Target, a response regulator receiver protein from Methanoregulaceae: MRPPLKIFYMEDDSQLADLLDCRLKKLGYDVCGHADNAGAAVDGIRTSEPDIALLDIELQGRNEGIAVGDYLLNNTDIPFVYMTGHDESEILEQARRTVPDGFLLKPFDERQLRVAVEMAMRKD

Starting binder, a nanobody: EVQLVESGGGLVQTGDSLRLSCAASGSTDGIDIMAWFRQAPGKQRELVARVSDKGRLKYADFAKVRFTISRDTAKQTVYLQMSSLRPEDTAVYYCAVRRRGTWYWGQGTQVTVSS

Co-folded model of the target and the binder:
């Protein structure tokens, strides 16, 4: 038996978080945790041991998502995908330096979400 | 407690290939990531590529097409095959391994690519 992928997400807007949670569950994923700030995200990821993390770059008007990506790069083997709006190229360059497994441009639909997760989980 | 011995750096021409190697010795149990980083003058150290003990690969964007990381688990050795080298690849290349949550670093090997 193959259990569904465990997904952790970081999103500080509660309505967007509820929508994302709903979409992930509809796609058959196991939402194992979420957080609305970088410190809680790191703690939650350590505790829940997800298969993949989805990280909003812009939290509370700051780029705290990149700090979580940096943590994941240096401390885990967990794939991660940034969720981002229309950001400055400097912010995107900072994000790229954390070597994410993808970017998901807001707004996105369920198909785009599923494709991003599937591509991030590829090993070849 | 982990010793890293790097080799393969040098001066090459644009378009050339190089193969870097790094052997880990000492307390090598519990190594879960082997990696190459680089640091060009005046720039921050950046990941080039890494491979986990589960075989998962990660490449920086600049390395995806031109560089290949591989490991020989029996020898605890990690390699970086670099091809189509460009002047912007000029940097000190560092071997690194993570063992039980701690990173260990090699001394670095200079790669210089002339135009």
């Amino acid at each position: 038996m193959r259990p569904p992928l465990k997904i952790f997400y970081m999103e500080d807007d509660s309505q967007l978080a509820d929508l994302l949670d709903c979409r992930l569950k509809k796609l058959g994923y196991d939402v194992c945790g979420h957080a609305d700030n970088a410190g809680a995200a790191v703690d939650g990821i350590r505790t829940s041991e997800p298969d993949i993390a989805l990280l909003d770059i812009e939290l509370q008007g700051r780029n705290e998502g990149i700090a979580v990506g940096d943590y994941l790069l240096n401390n885990t083997d967990i794939p991660f995908v940034y969720m981002t709006g229309h950001d400055e190229s400097e912010i995107l360059e900072q994000a790229r330096r954390t070597v994410p497994d993808g970017f998901l441009l807001k707004p996105f639909d369920e198909r785009q979400l599923r494709v991003a997760v599937e591509m991030a989980m590829r090993k070849d | 407690e982990v010793q890293l011995v790097e080799s393969g750096g040098g001066l090459v021409q644009t378009g050339d290939s190089l193969r870097l190697s790094c052997a880990a010795s000492g307390s090598t149990d519990g190594i879960d990531i082997m990696a190459w980083f680089r640091q060009a003058p005046g720039k921050q150290r950046e990941l080039v590529a890494r491979v986990s003990d589960k075989g998962r690969l990660k490449y920086a964007d600049f390395a995806k097409v031109r560089f290949t990381i591989s490991r020989d688990t029996a020898k605890q050795t990690v390699y970086l095959q670099m091809s189509s080298l460009r002047p912007e690849d000029t940097a000190v290349y560092y071997c690194a391994v993570r063992r039980r949550g701690t990173w260990y670093w090699g001394q670095g090997t200079q790669v210089t690519v002339s135009s």

The site centers on target residues Leu73 to Asp77, where a helix runs into a loop, and on the neighboring loop residues Val99 and Asp101. In the binder's CDR2, Arg50, Ser52 and Arg56 gather around target Asp77, while Lys58 pairs with target Asp101. From CDR3, Arg98 and Trp103 hydrogen-bond to the target backbone at the helix end.

Numbering runs sequentially along each chain rather than by an antibody scheme. All structures and binding changes here are computed predictions, not measurements.

## Variant 1

Problem: What do R50P and Y59T, both in CDR2, do to the starting baseline?

Solution: Together they are predicted to weaken binding, and neither is kept. Binder Arg50 forms a salt bridge with target Asp77 and hydrogen-bonds to the target backbone at Leu73 and Thr76, while binder Tyr59 only grazes target Val99. Proline cannot supply arginine's bonds, a likely cause, but the changes are not separated and the variant cannot be placed reliably.

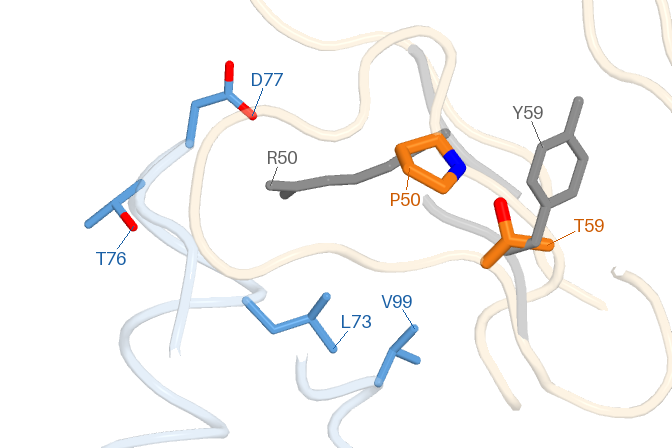
R50P and Y59T overlaid on the baseline pose, with old side chains gray, new ones orange, and target Leu73, Thr76, Asp77 and Val99 blue. These views use one predicted model apiece and draw its polar contacts as dashes; the text goes by what most predictions agree on, which may be fewer bonds.

## Variant 2

Problem: How does S52K in CDR2 fare?

Solution: It is computed to be unfavorable and is dropped. Binder Ser52 hydrogen-bonds to target Asp77. Lysine offers a complementary charge but may be too long for this spot, though its modelled position is too uncertain to tell.

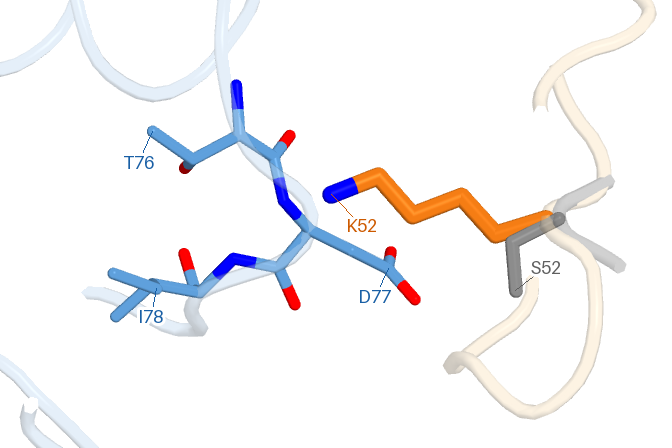
S52K overlaid on the baseline pose, beside target Thr76, Asp77 and Ile78.

## Variant 3

Problem: What follows from R56V in CDR2?

Solution: It is predicted to strengthen binding greatly and becomes the baseline. Binder Arg56 lies against target Asp77 and Pro79 and forms salt bridges with target Asp77 and Asp101. Valine keeps only the packing against Asp77.

Elsewhere, binder Gln44 gains a hydrogen bond to target Arg97, binder Trp103 settles against target Asn74, and binder Arg98 moves its bond from the backbone of target Asn75 to the side chain. These gains may outweigh the lost salt bridges.

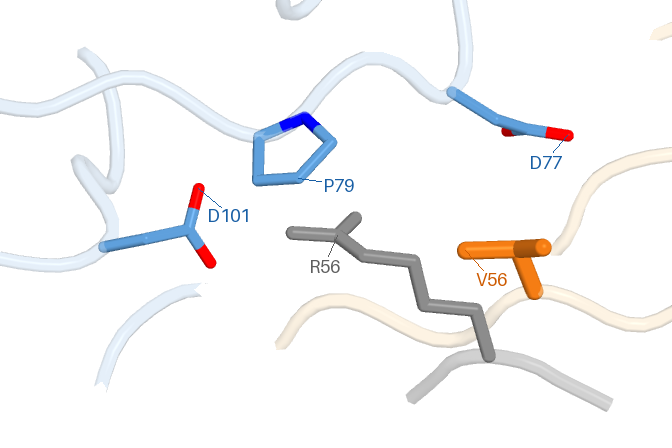
R56V with target Asp77, Pro79 and Asp101.

## Variant 4

Problem: What is the effect of D32P in CDR1?

Solution: The change is computed to be highly favorable and is carried forward. Neither side chain touches the target consistently. However, neighboring binder Ile33 now rests against target Asn74 and Asn75, and binder Arg98 shifts its packing from Asn75 to Asn74. Proline restricts the backbone, so it may hold CDR1 in a shape that presents Ile33.

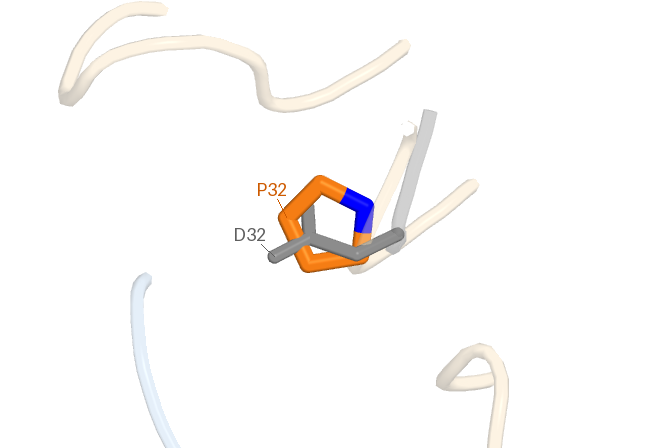
D32P, with no target residue near enough to draw.

## Variant 5

Problem: How do Y59V in CDR2 and G101E in CDR3 perform together?

Solution: The pair is predicted to strengthen binding, and both join the baseline. Binder position 59 still only brushes target Val99. Binder Gly101 scarcely reaches target Asn75, whereas glutamate packs against it, forms a salt bridge with target Arg46 and hydrogen-bonds to target Tyr71. These contacts offer a plausible explanation, but neither change is tested alone.

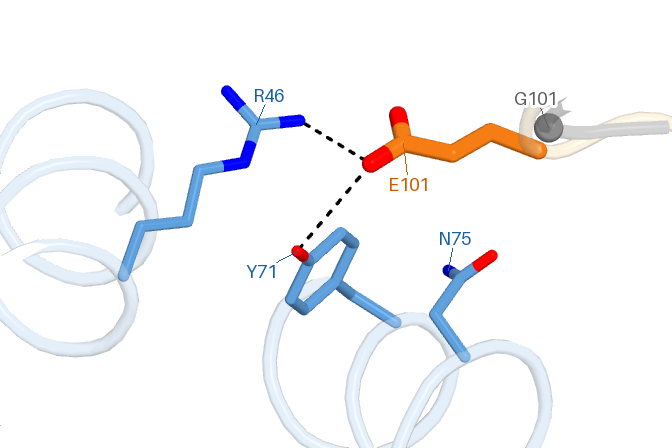
G101E with target Arg46, Tyr71 and Asn75.

## Variant 6

Problem: What happens with V56H in CDR2 plus E101A in CDR3?

Solution: Predicted binding weakens sharply, so the baseline stands. Alanine lacks the carboxylate that engages target Arg46 and Tyr71, and histidine replaces the valine beside target Asp77 with a larger ring. No dependable structure emerges, and either change could be responsible.

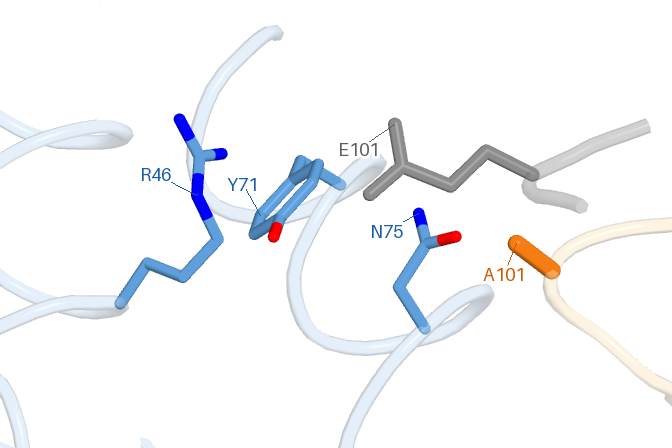
E101A with target Arg46, Tyr71 and Asn75.

## Variant 7

Problem: How does the baseline respond to S52G in CDR2?

Solution: This change is computed to be very unfavorable and is discarded. Glycine loses the hydrogen bond to target Asp77, binder Asp53 comes close to that same negative charge, and binder Glu101 stops packing against target Asn75. Together with S52K, this suggests that the position needs a small hydrogen-bond donor.

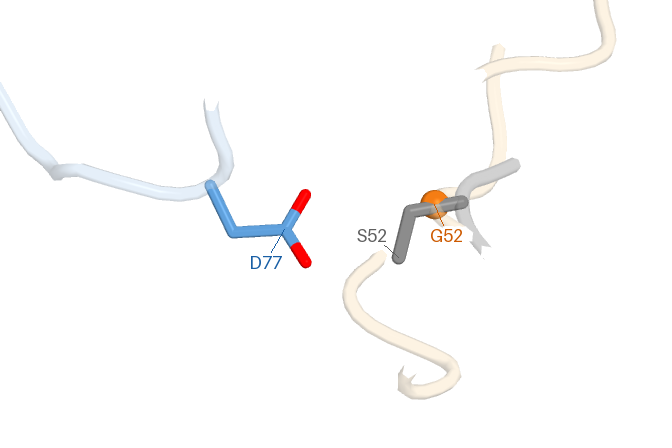
S52G with target Asp77.

## Variant 8

Problem: What does R50N in CDR2 do?

Solution: It is predicted to weaken binding greatly, so arginine stays. Asparagine retains the backbone hydrogen bond to target Leu73 but loses the packing there, the bond to target Thr76 and the salt bridge to target Asp77. Binder Lys54 picks up a bridge to Asp77, apparently without compensating. Arginine's reach and charge probably both matter.

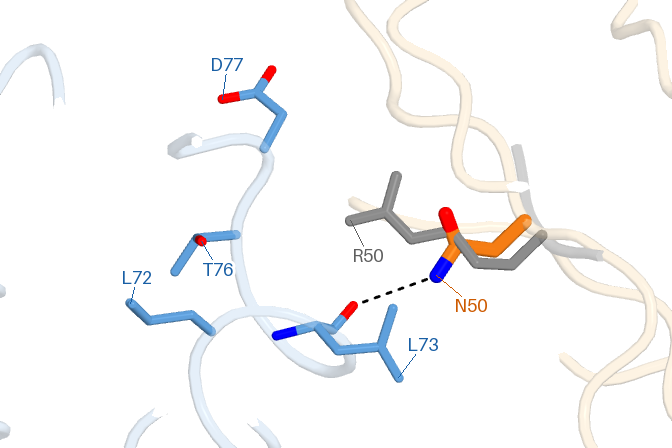
R50N with target Leu72, Leu73, Thr76 and Asp77.

## Variant 9

Problem: How does R50Y fare at the same position?

Solution: Tyrosine is computed to be highly unfavorable and is not adopted. The variant has no trustworthy placement, but a rigid, neutral ring seems unlikely to reproduce arginine's bonds to both the target backbone and target Asp77.

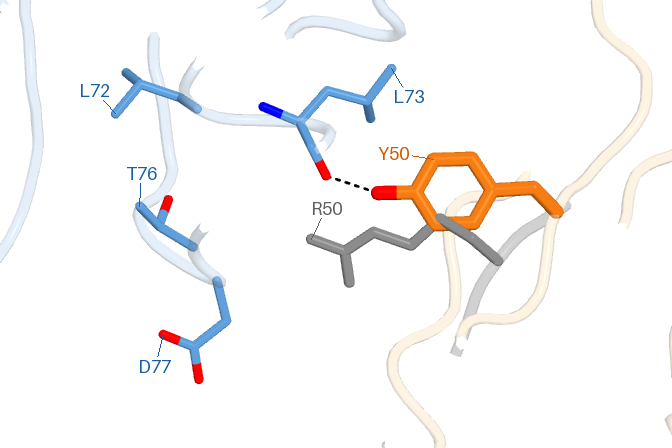
R50Y with target Leu72, Leu73, Thr76 and Asp77.

## Variant 10

Problem: What follows from I33T in CDR1?

Solution: Binding is predicted to weaken substantially, and the change is dropped. Isoleucine's packing against target Asn74 and Asn75 disappears, and the binder shifts, with threonine hydrogen-bonding to target Asp77. Binder Ser52 loses its own bond to that residue, and binder Asp53 brings a like charge near it. The new hydroxyl may encourage a poorer arrangement.

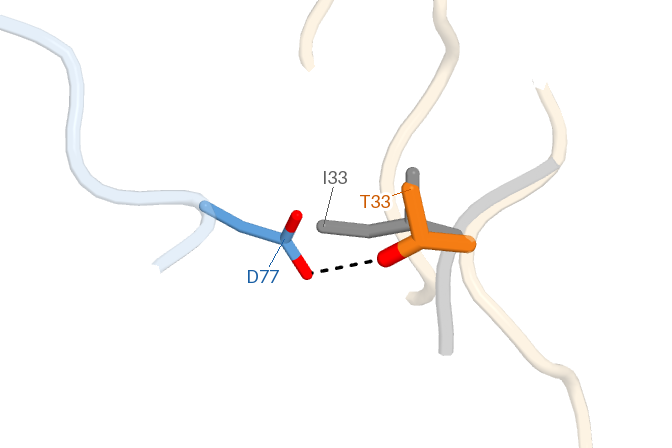
I33T beside target Asp77, with the old binder overlaid on the new pose.

## Variant 11

Problem: What does V56R, restoring the starting CDR2 residue, do now?

Solution: It is computed to be about neutral, and valine stays. Arginine packs against target Asp77 as valine does, but regains neither salt bridge and sits near the positive target Lys123. The contacts do not explain why valine's earlier advantage vanishes, which may depend on the intervening changes.

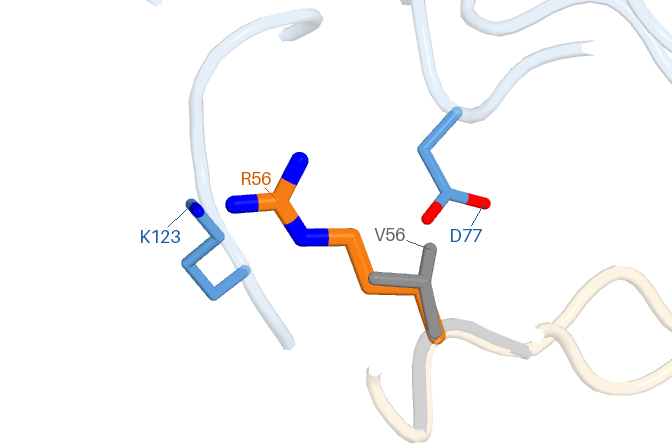
V56R with target Asp77 and Lys123.

## Variant 12

Problem: What is the effect of V59H in CDR2?

Solution: Predicted binding is essentially unchanged, and the baseline holds. Both side chains merely skim target Val99, suggesting that this position contributes little.

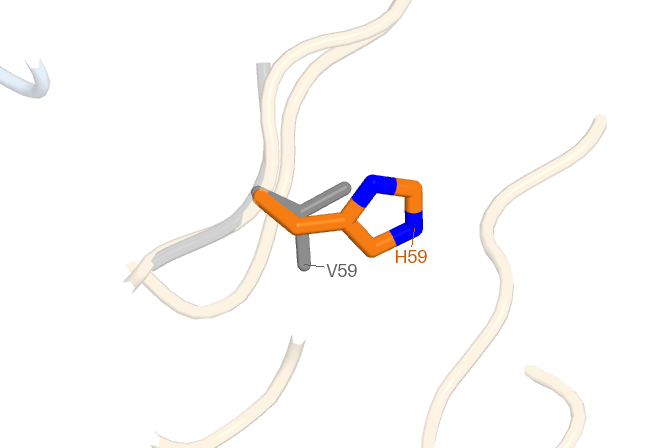
V59H, with no target residue near enough to draw.

## Variant 13

Problem: How does I33V in CDR1 perform?

Solution: It is predicted to weaken binding greatly, so isoleucine remains. Valine is only one carbon smaller, yet makes no lasting target contact, and binder Glu101 also loses its packing against target Asn75. Since threonine is similarly short, reach is a likely requirement here.

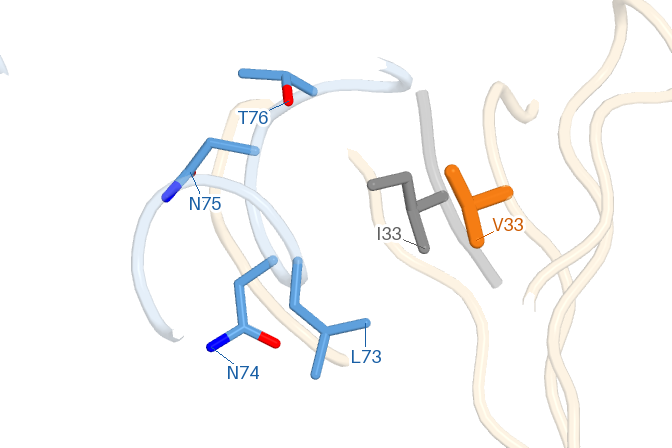
I33V with target Leu73, Asn74, Asn75 and Thr76.

## Variant 14

Problem: What happens with R50T in CDR2?

Solution: The change is computed to be very unfavorable and is set aside. The binder's position is unresolved, but short, uncharged threonine presumably cannot span target Leu73, Thr76 and Asp77 as arginine does.

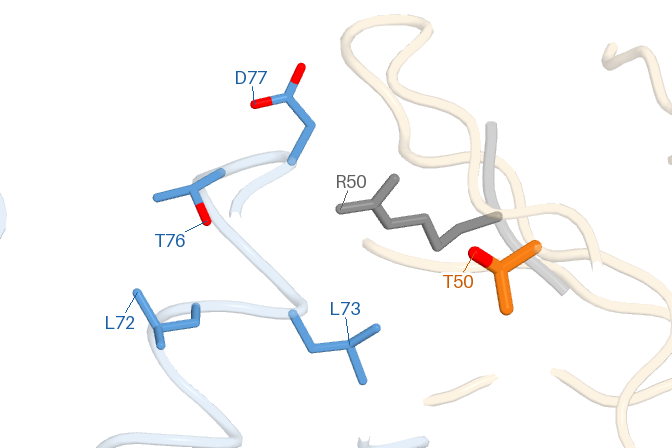
R50T with target Leu72, Leu73, Thr76 and Asp77.

## Variant 15

Problem: How does K54R in CDR2 fare?

Solution: It is predicted to leave binding about the same and is not kept. Lysine hardly contacts target Asp77, while arginine forms a salt bridge with it. Perhaps another partner adds little when binder Arg50 and Ser52 already engage that carboxylate.

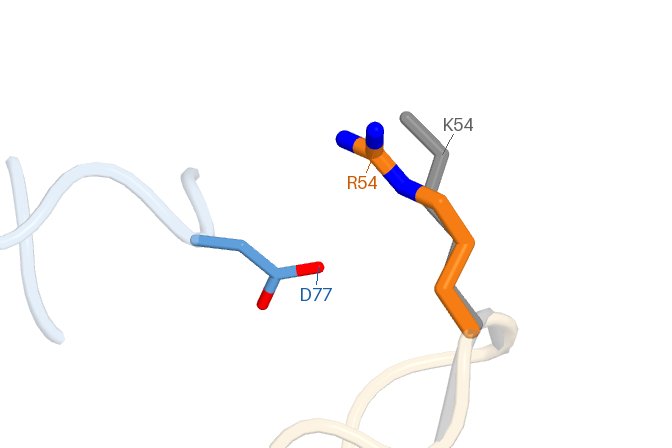
K54R with target Asp77.

## Variant 16

Problem: What do R50Y in CDR2 and W103A in CDR3 do together?

Solution: They are computed to be strongly unfavorable, and neither is retained. The variant, which cannot be positioned with confidence, lacks both the arginine that bridges to target Asp77 and the ring that rests on target Asn74. R50Y alone is already very costly, so the effect of W103A is unknown.

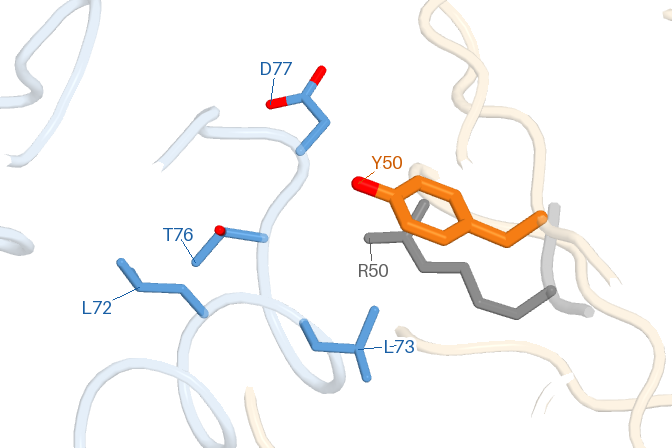
R50Y with target Leu72, Leu73, Thr76 and Asp77.

## What the predictions favor

The best design carries D32P, R56V, Y59V and G101E. It has a confidently modelled interface and is predicted to bind far more strongly than the starting nanobody.

Its sequence: EVQLVESGGGLVQTGDSLRLSCAASGSTDGIPIMAWFRQAPGKQRELVARVSDKGVLKVADFAKVRFTISRDTAKQTVYLQMSSLRPEDTAVYYCAVRRRETWYWGQGTQVTVSS

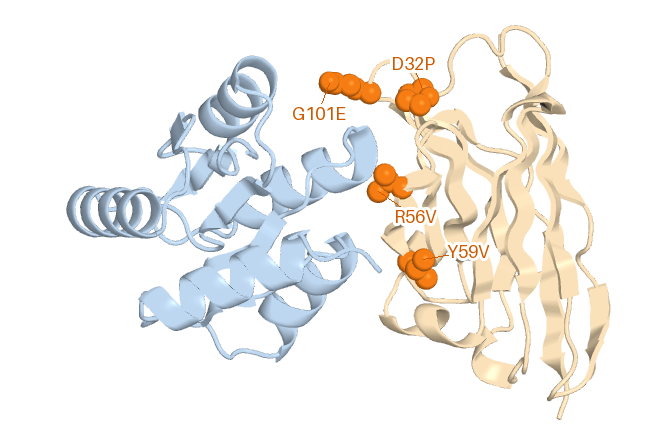
The final complex, with the target pale blue, the binder pale orange and side chains that differ from the start as orange spheres.

Around target Asp77, the predictions favor a long, positive arginine at binder position 50, which also bonds to the target backbone, and a small hydroxyl-bearing serine at 52. Against target Asn74 and Asn75, they favor isoleucine's nonpolar reach at binder position 33, with proline before it.

Binder Arg98 and Trp103 also cover that helix end, binder Leu47 rests on target Leu73, binder Lys58 pairs with target Asp101, and binder Glu101 meets target Arg46 and Tyr71. None of these five is tested by a single change. Binder positions 54, 56 and 59 each tolerate an alternative in this design.

The predictions argue against replacing binder Arg50, shortening Ile33, or making Ser52 either bulky or bare. They also caution against assuming that another salt bridge to target Asp77 will help, since the fit of its existing partners appears to matter more.